Nanobody substitutions against molybdopterin synthase sulfur carrier subunit

Target, the molybdopterin synthase sulfur carrier subunit from Geobacteraceae (possibly one domain of it): MQIKVKLYASLRRQKFDEADWEITPDQKIASIVEQLGLARQDVGTVLVNGLHAGWDETVADGDVVSLLPRMGGG

Starting nanobody, numbered sequentially along the chain: EVQLVESGGGLVKPGGSLRLSCAASGFTFSTYYMAWFRQAPGKEREFVSAITSLGNTAYADSVKGRFTISRDNAKNSLYLQMNSLRAEDTAVYYCAASGVDSSGSLQNYWGQGTLVTVSS

Here is the predicted structure of the unmutated complex.
């Protein structure tokens, strides 16, 4: 299945701004973040199709996943 | 010590093919996000393709259908099969690795690059 991943601000460094990803089904948000070589502690907000999503939620074909960095966290 | 060593670059005519390799050592290759970037003279380094530890892939629009990324975890190697090459693909190609090490720290590694020249 395909999803679009958008990275914001510091998360873009040495990666991409947005890209279409071919993903195996039944992937959780947490798995996608880890597979991208990102640390959960650096991601403050996850949006799926513009709506806040949790780490244990799964993605569907055609979803747009946006990852925003953690503010003030360190 | 971590090393990423690219090879397989060279001079090729438009329409030709090359296969790039990246040999990795010094980290647990099978758990890392791997990517190819390229940098043409006078331009910023740009994303080409990536493959996750689970084999999920992404491609820049400019290379979709022409380039295929793959990995061989048994050989600690990343590959880029480049077909239907164009002059615009001329660049230094870099292997990149990203992951979280055993202490929980984010690691980002770059290779030294291999030159691909597409010219008649």
């Amino acid at each position: 299945m395909q999803i679009k991943v958008k990275l914001y601000a510091s998360l873009r460094r040495q990666k991409f701004d947005e890209a279409d990803w071919e993903i195996t089904p039944d992937q959780k948000i947490a798995s996608i973040v880890e597979q991208l070589g990102l640390a959960r502690q650096d991601v403050g907000t996850v949006l799926v199709n513009g709506l806040h999503a949790g780490w244990d939620e799964t993605v569907a074909d055609g979803d747009v996943v946006s990852l925003l960095p953690r503010m003030g966290g360190g | 010590e971590v090393q990423l060593v690219e090879s397989g670059g060279g001079l090729v005519k438009p329409g030709g093919s090359l296969r790039l390799s990246c040999a990795a050592s010094g980290f647990t290759f099978s758990t890392y996000y791997m990517a190819w970037f390229r940098q043409a003279p006078g331009k910023e380094r740009e994303f080409v393709s990536a493959i996750t530890s689970l084999g999920n892939t992404a491609y820049a629009d400019s290379v979709k259908g022409r380039f295929t990324i793959s990995r061989d975890n048994a050989k600690n190697s990343l590959y880029l099969q480049m077909n239907s090459l164009r002059a615009e693909d001329t660049a230094v190609y870099y292997c990149a690795a990203s992951g979280v090490d055993s202490s929980g720290s984010l690691q980002n590694y770059w290779g030294q690059g291999t030159l691909v020249t597409v010219s008649s």

All structures and effects on binding were predicted by computation, and none was measured experimentally.

Trial 1. Y33T/L54N was computed to be strongly unfavorable against the starting nanobody, which remained the parent sequence. Binder Y33 in CDR1 had rested against target W21 and L36, and binder L54 in CDR2 against target Q35. The variant could not be placed reliably, perhaps because both substitutions removed nonpolar surface.

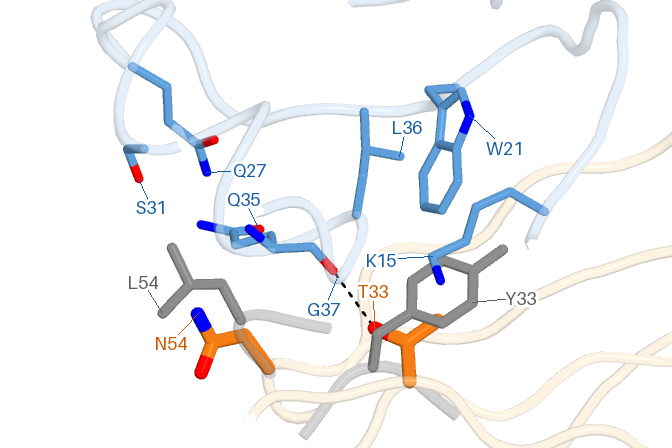
Y33T/L54N, with old side chains in gray, new ones in orange and target residues, including W21, Q35 and L36, in blue. Only one of the repeated predictions is pictured each time, with dashes for its possible hydrogen bonds; only those that persist from model to model count as bonds in the text.

Trial 2. A58I in CDR2 was computed to be unfavorable. Isoleucine kept alanine's contact with target W21 and also reached target F16, while the binder's CDR3 gained contacts with target R13 and Q14. These gains did not explain the result, though the branched side chain may have fitted poorly.

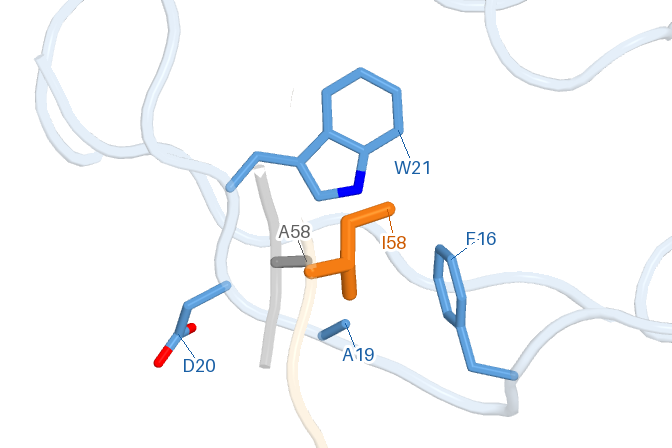
A58I beside target F16, D20 and W21.

Trial 3. Y33V/T57W was computed to be unfavorable. Valine lost the tyrosine's contact with target W21 and only grazed target Q35, L36 and G37. In CDR2, tryptophan kept the backbone hydrogen bond to target E22 and added packing there, which apparently could not make up for the missing tyrosine ring.

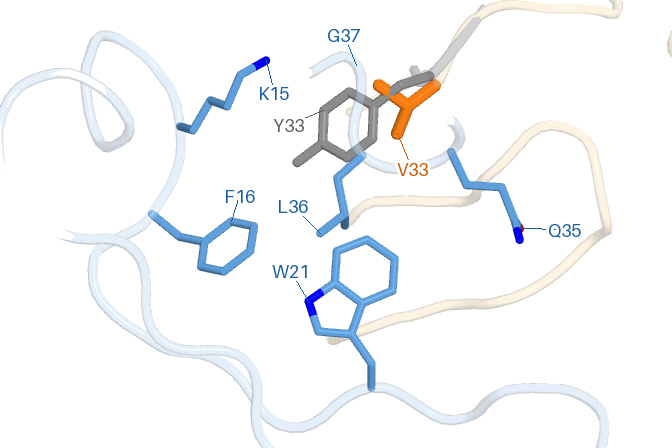
Y33V near target W21, Q35, L36 and G37.

Trial 4. S98N in CDR3 was computed to be about neutral and was not kept. Serine and asparagine each hydrogen-bonded to target K15, suggesting that either small polar side chain could serve.

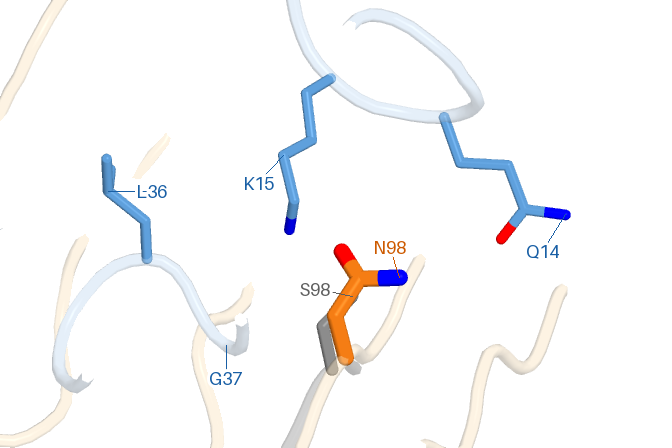
S98N beside target Q14 and K15.

Trial 5. The pair Y33I/G99P was computed to be strongly unfavorable, and no dependable binding arrangement emerged. Isoleucine removed the ring that had met target W21 and L36. Binder G99 had only brushed target G37, but proline may have restricted the CDR3 backbone. Either substitution could have been responsible.

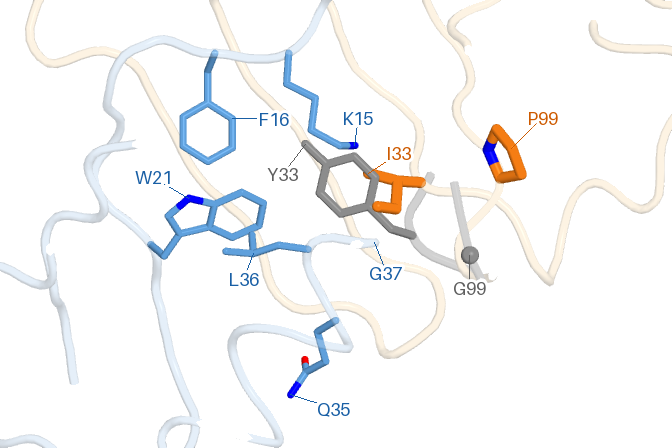
Y33I/G99P near target W21, L36 and G37.

Trial 6. N56M in CDR2 was computed to be favorable and entered the parent sequence. Asparagine had touched target E22 and I23 and hydrogen-bonded to target Q35 and the target T24 backbone. Methionine gave up those bonds and lay against target W21, I23, I32 and Q35. This largely nonpolar patch seemed to reward hydrophobic coverage over hydrogen bonding.

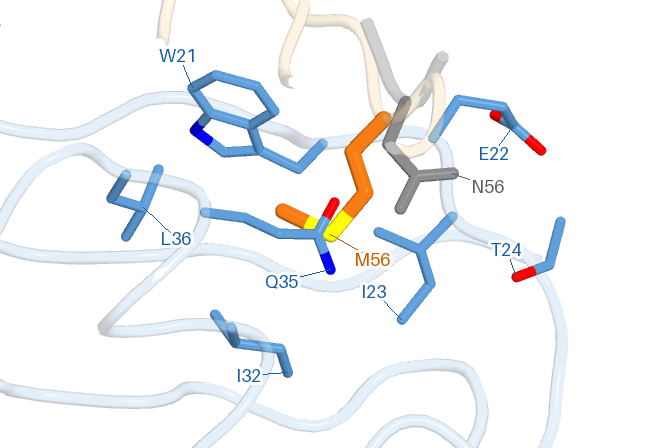
N56M among target W21, I23, I32 and Q35.

Trial 7. M56F/N108L was computed to be strongly favorable, and both substitutions were carried forward. Phenylalanine kept target W21, I23 and Q35, exchanging target I32 for T24 and Q27, while binder S53 gained hydrogen bonds to target Q35. In CDR3, asparagine had touched target Q14, whereas leucine also reached target R13, plausibly along the nonpolar stems of both side chains. The share due to each substitution was unresolved.

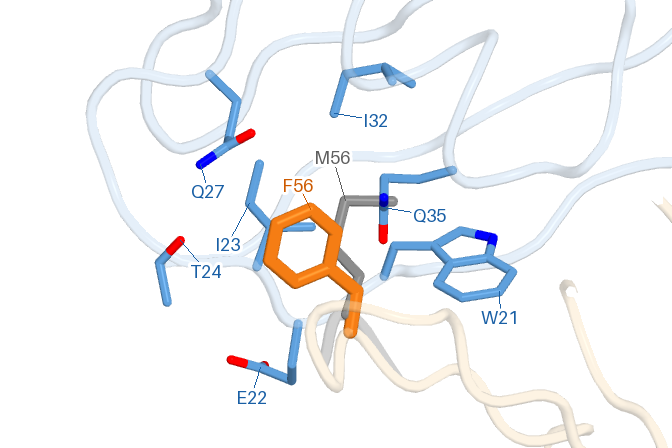
M56F among target W21, I23, T24, Q27 and Q35.

Trial 8. Against the new parent sequence, L54G was computed to be unfavorable. Glycine retained the backbone hydrogen bond to target Q35 but lost leucine's packing there, and binder S53 lost its bonds to the same glutamine. Leucine probably helped hold CDR2 in place.

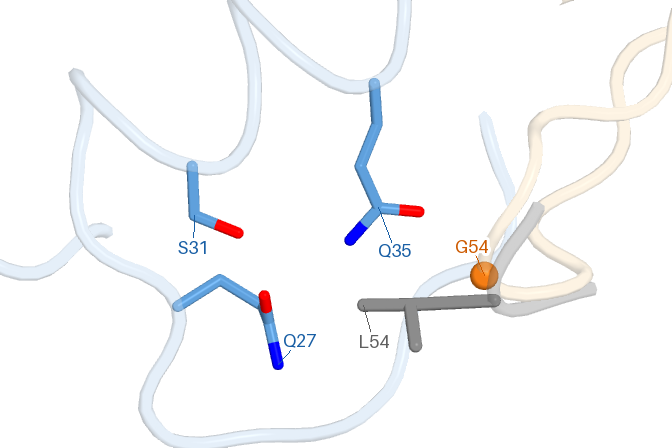
L54G near target Q27, S31 and Q35.

Trial 9. A58Y was computed to be strongly unfavorable. Alanine had sat directly against target W21, and the tyrosine variant had no trustworthy placement. Together with A58I, this suggested a tight space in which larger side chains cost progressively more.

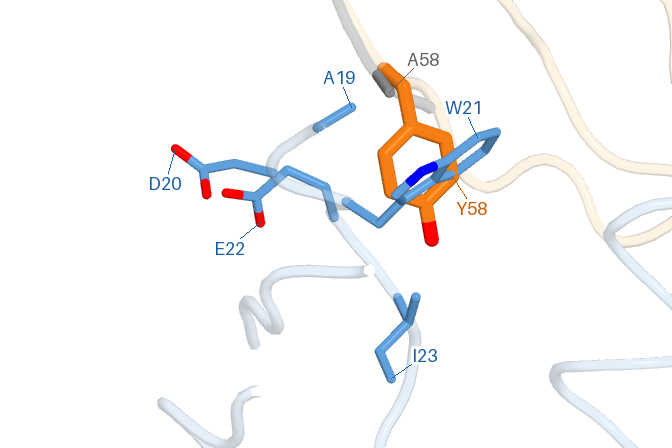
A58Y, laid onto the parent sequence's pose, near target D20, W21 and E22.

Trial 10. S53F/L108F was computed to be roughly neutral, so the parent sequence stood. Binder F53 traded serine's hydrogen bonds to target Q35 for packing against target E34 and Q35. Binder F108 covered target R13 and Q14 as leucine had. Both sites may have tolerated a ring, or opposing effects may have cancelled.

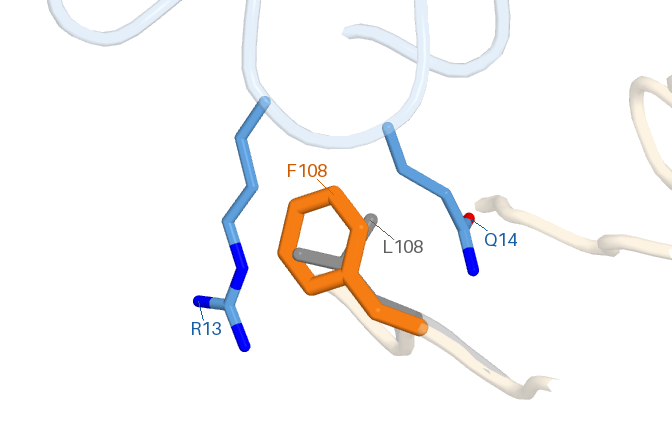
L108F beside target R13 and Q14.

Trial 11. On its own, Y33R was computed to be strongly unfavorable and left the binding geometry uncertain. Tyrosine had lain against target K15, W21 and L36. Arginine would have brought a positive charge beside a lysine and two hydrophobic residues, a likely mismatch on top of losing the ring.

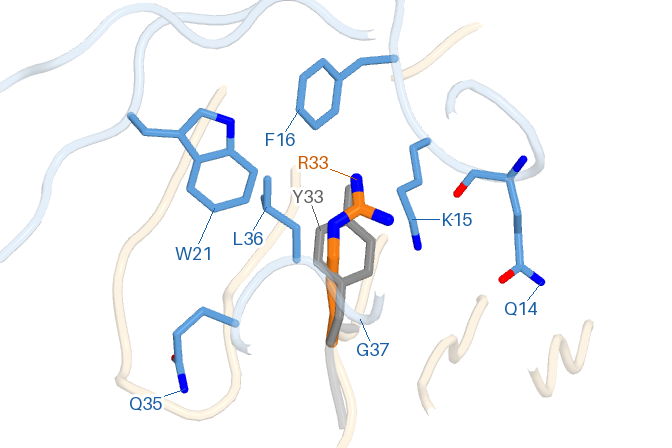
Y33R, laid onto the parent sequence's pose, near target K15, W21 and L36.

Trial 12. F56N/T57P was computed to be strongly unfavorable. Asparagine hydrogen-bonded to target Q35 but gave up the ring's contacts with target W21, T24 and Q27, and the neighboring CDR2 bonds to that glutamine were lost or rearranged. Proline preserved a backbone hydrogen bond to target E22, so the contacts pointed toward F56N without isolating it.

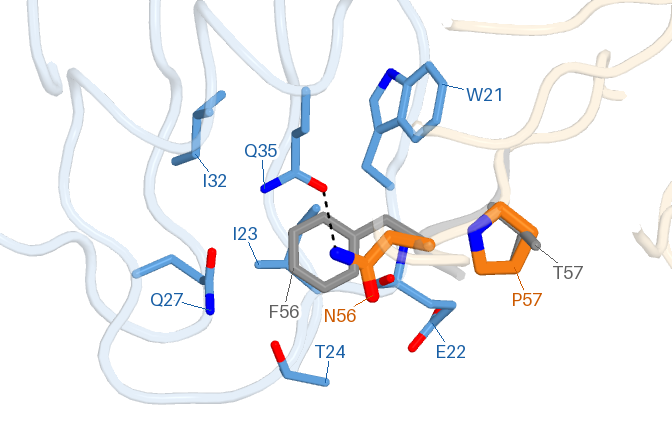
F56N/T57P near target W21, E22, I23 and Q35.

Trial 13. In CDR3, G99R/L106F was computed to be strongly unfavorable. Both original residues had only skimmed the target near its G37. Arginine found no stable partner, and phenylalanine merely grazed target R13, K15 and G37. Binder Y33 lost contact with target K15, and binder A96 with target Q14, so the added bulk may have disturbed neighboring packing.

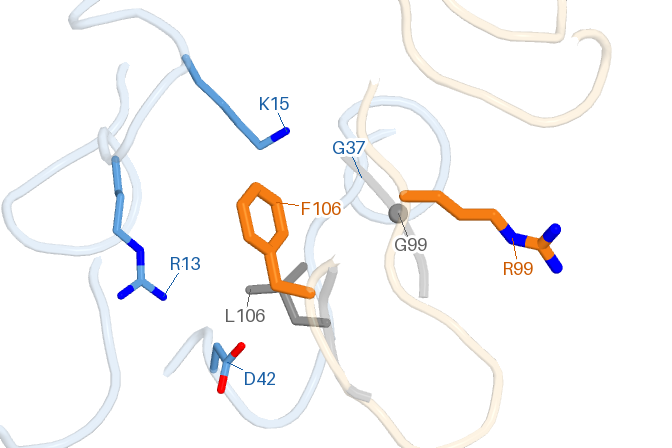
G99R/L106F near target R13, K15, G37 and D42.

Trial 14. V100W in CDR3 was computed to be unfavorable. Valine had touched target A39, and tryptophan added target L38. Binder D61 came close to the likewise negative target D20, but that had also happened in neutral trial 10, so the contacts offered no clear explanation.

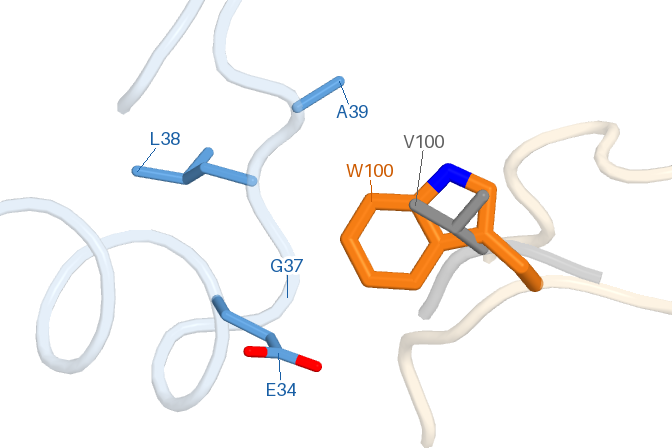
V100W beside target L38 and A39.

Trial 15. Together, F56N/A96Q were computed to be unfavorable. Asparagine touched target W21 and hydrogen-bonded to target Q35, but lost the ring's reach to target I23, T24 and Q27. Glutamine replaced alanine's packing against target Q14 with a hydrogen bond to its backbone. Binder Y33 also lost target W21, and binder F37 lost target Q14 and K15, so lost packing probably outweighed the new bonds.

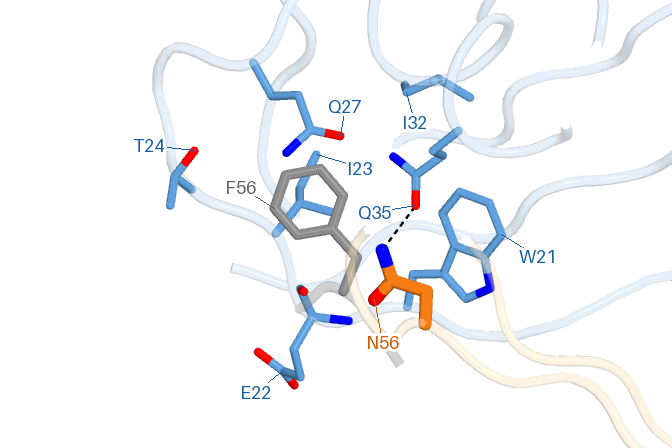
F56N near target W21, I23 and Q35.

Trial 16. Y33F/L54I was computed to be strongly unfavorable. Phenylalanine kept target K15, W21 and L36 and added target F16, while isoleucine kept leucine's contacts with target Q35. Binder S53 lost its backbone bond to target Q35, and binder A96 its contact with target Q14. These modest shifts hardly explained so large a penalty, which could have come from the missing hydroxyl, the altered branching or both.

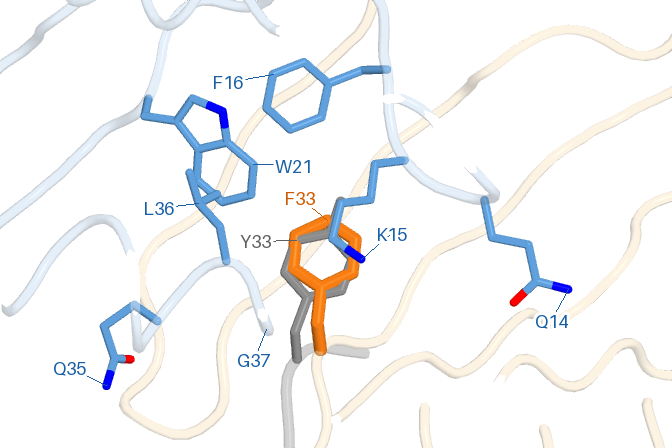
Y33F among target K15, F16, W21 and L36.

Trial 17. F56N alone was computed to be strongly unfavorable. Asparagine recovered its original hydrogen bonds to target T24 and Q35 but lost most of the ring's packing, and binder S53 and L54 lost their bonds to target Q35. This isolated the value of phenylalanine over asparagine. The milder loss in trial 15 hinted that A96Q had partly compensated, although it was never tried alone.

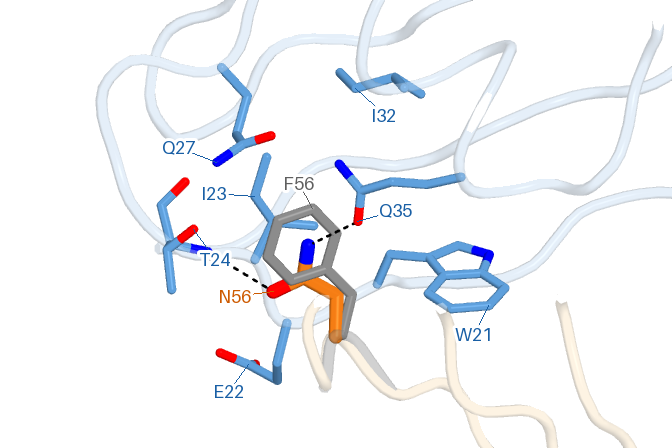
F56N near target E22, I23, T24 and Q35.

The best design came from trial 7. It carried N56F/N108L relative to the starting nanobody, a change computed to be strongly favorable, and its interface was predicted with confidence.

Final sequence: EVQLVESGGGLVKPGGSLRLSCAASGFTFSTYYMAWFRQAPGKEREFVSAITSLGFTAYADSVKGRFTISRDNAKNSLYLQMNSLRAEDTAVYYCAASGVDSSGSLQLYWGQGTLVTVSS

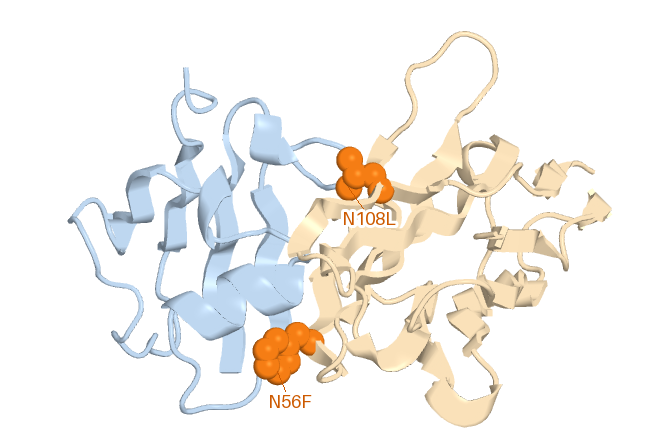
The final complex, with the target in pale blue, the binder in pale orange and the N56F/N108L side chains as orange spheres.

Against this target, the predictions favored hydrophobic coverage around target W21 and I23, combined with hydrogen bonds to target Q35. Binder position 56 wanted a large nonpolar side chain, with methionine and phenylalanine each preferred to asparagine. Tyrosine was favored at binder position 33, against target K15, W21 and L36: every variant replacing it fared worse, though only Y33R was tried alone. Binder position 54 did better with leucine than glycine, and position 58 did best as a small alanine.

Near target R13 and Q14, leucine or phenylalanine appeared acceptable at binder position 108, although neither was tested separately, and a small polar residue suited binder position 98 beside target K15. The modelled interface also used binder residues that were never varied, including F37 and W110 at target Q14, F47 at target F16, A50 and T52 at target W21, and K64 in a salt bridge with target D20.

The predictions argued against asparagine at binder position 56, arginine at 33, and added bulk at 58, at 100, or at 99 and 106 together. Reaching more target residues did not by itself improve predicted binding.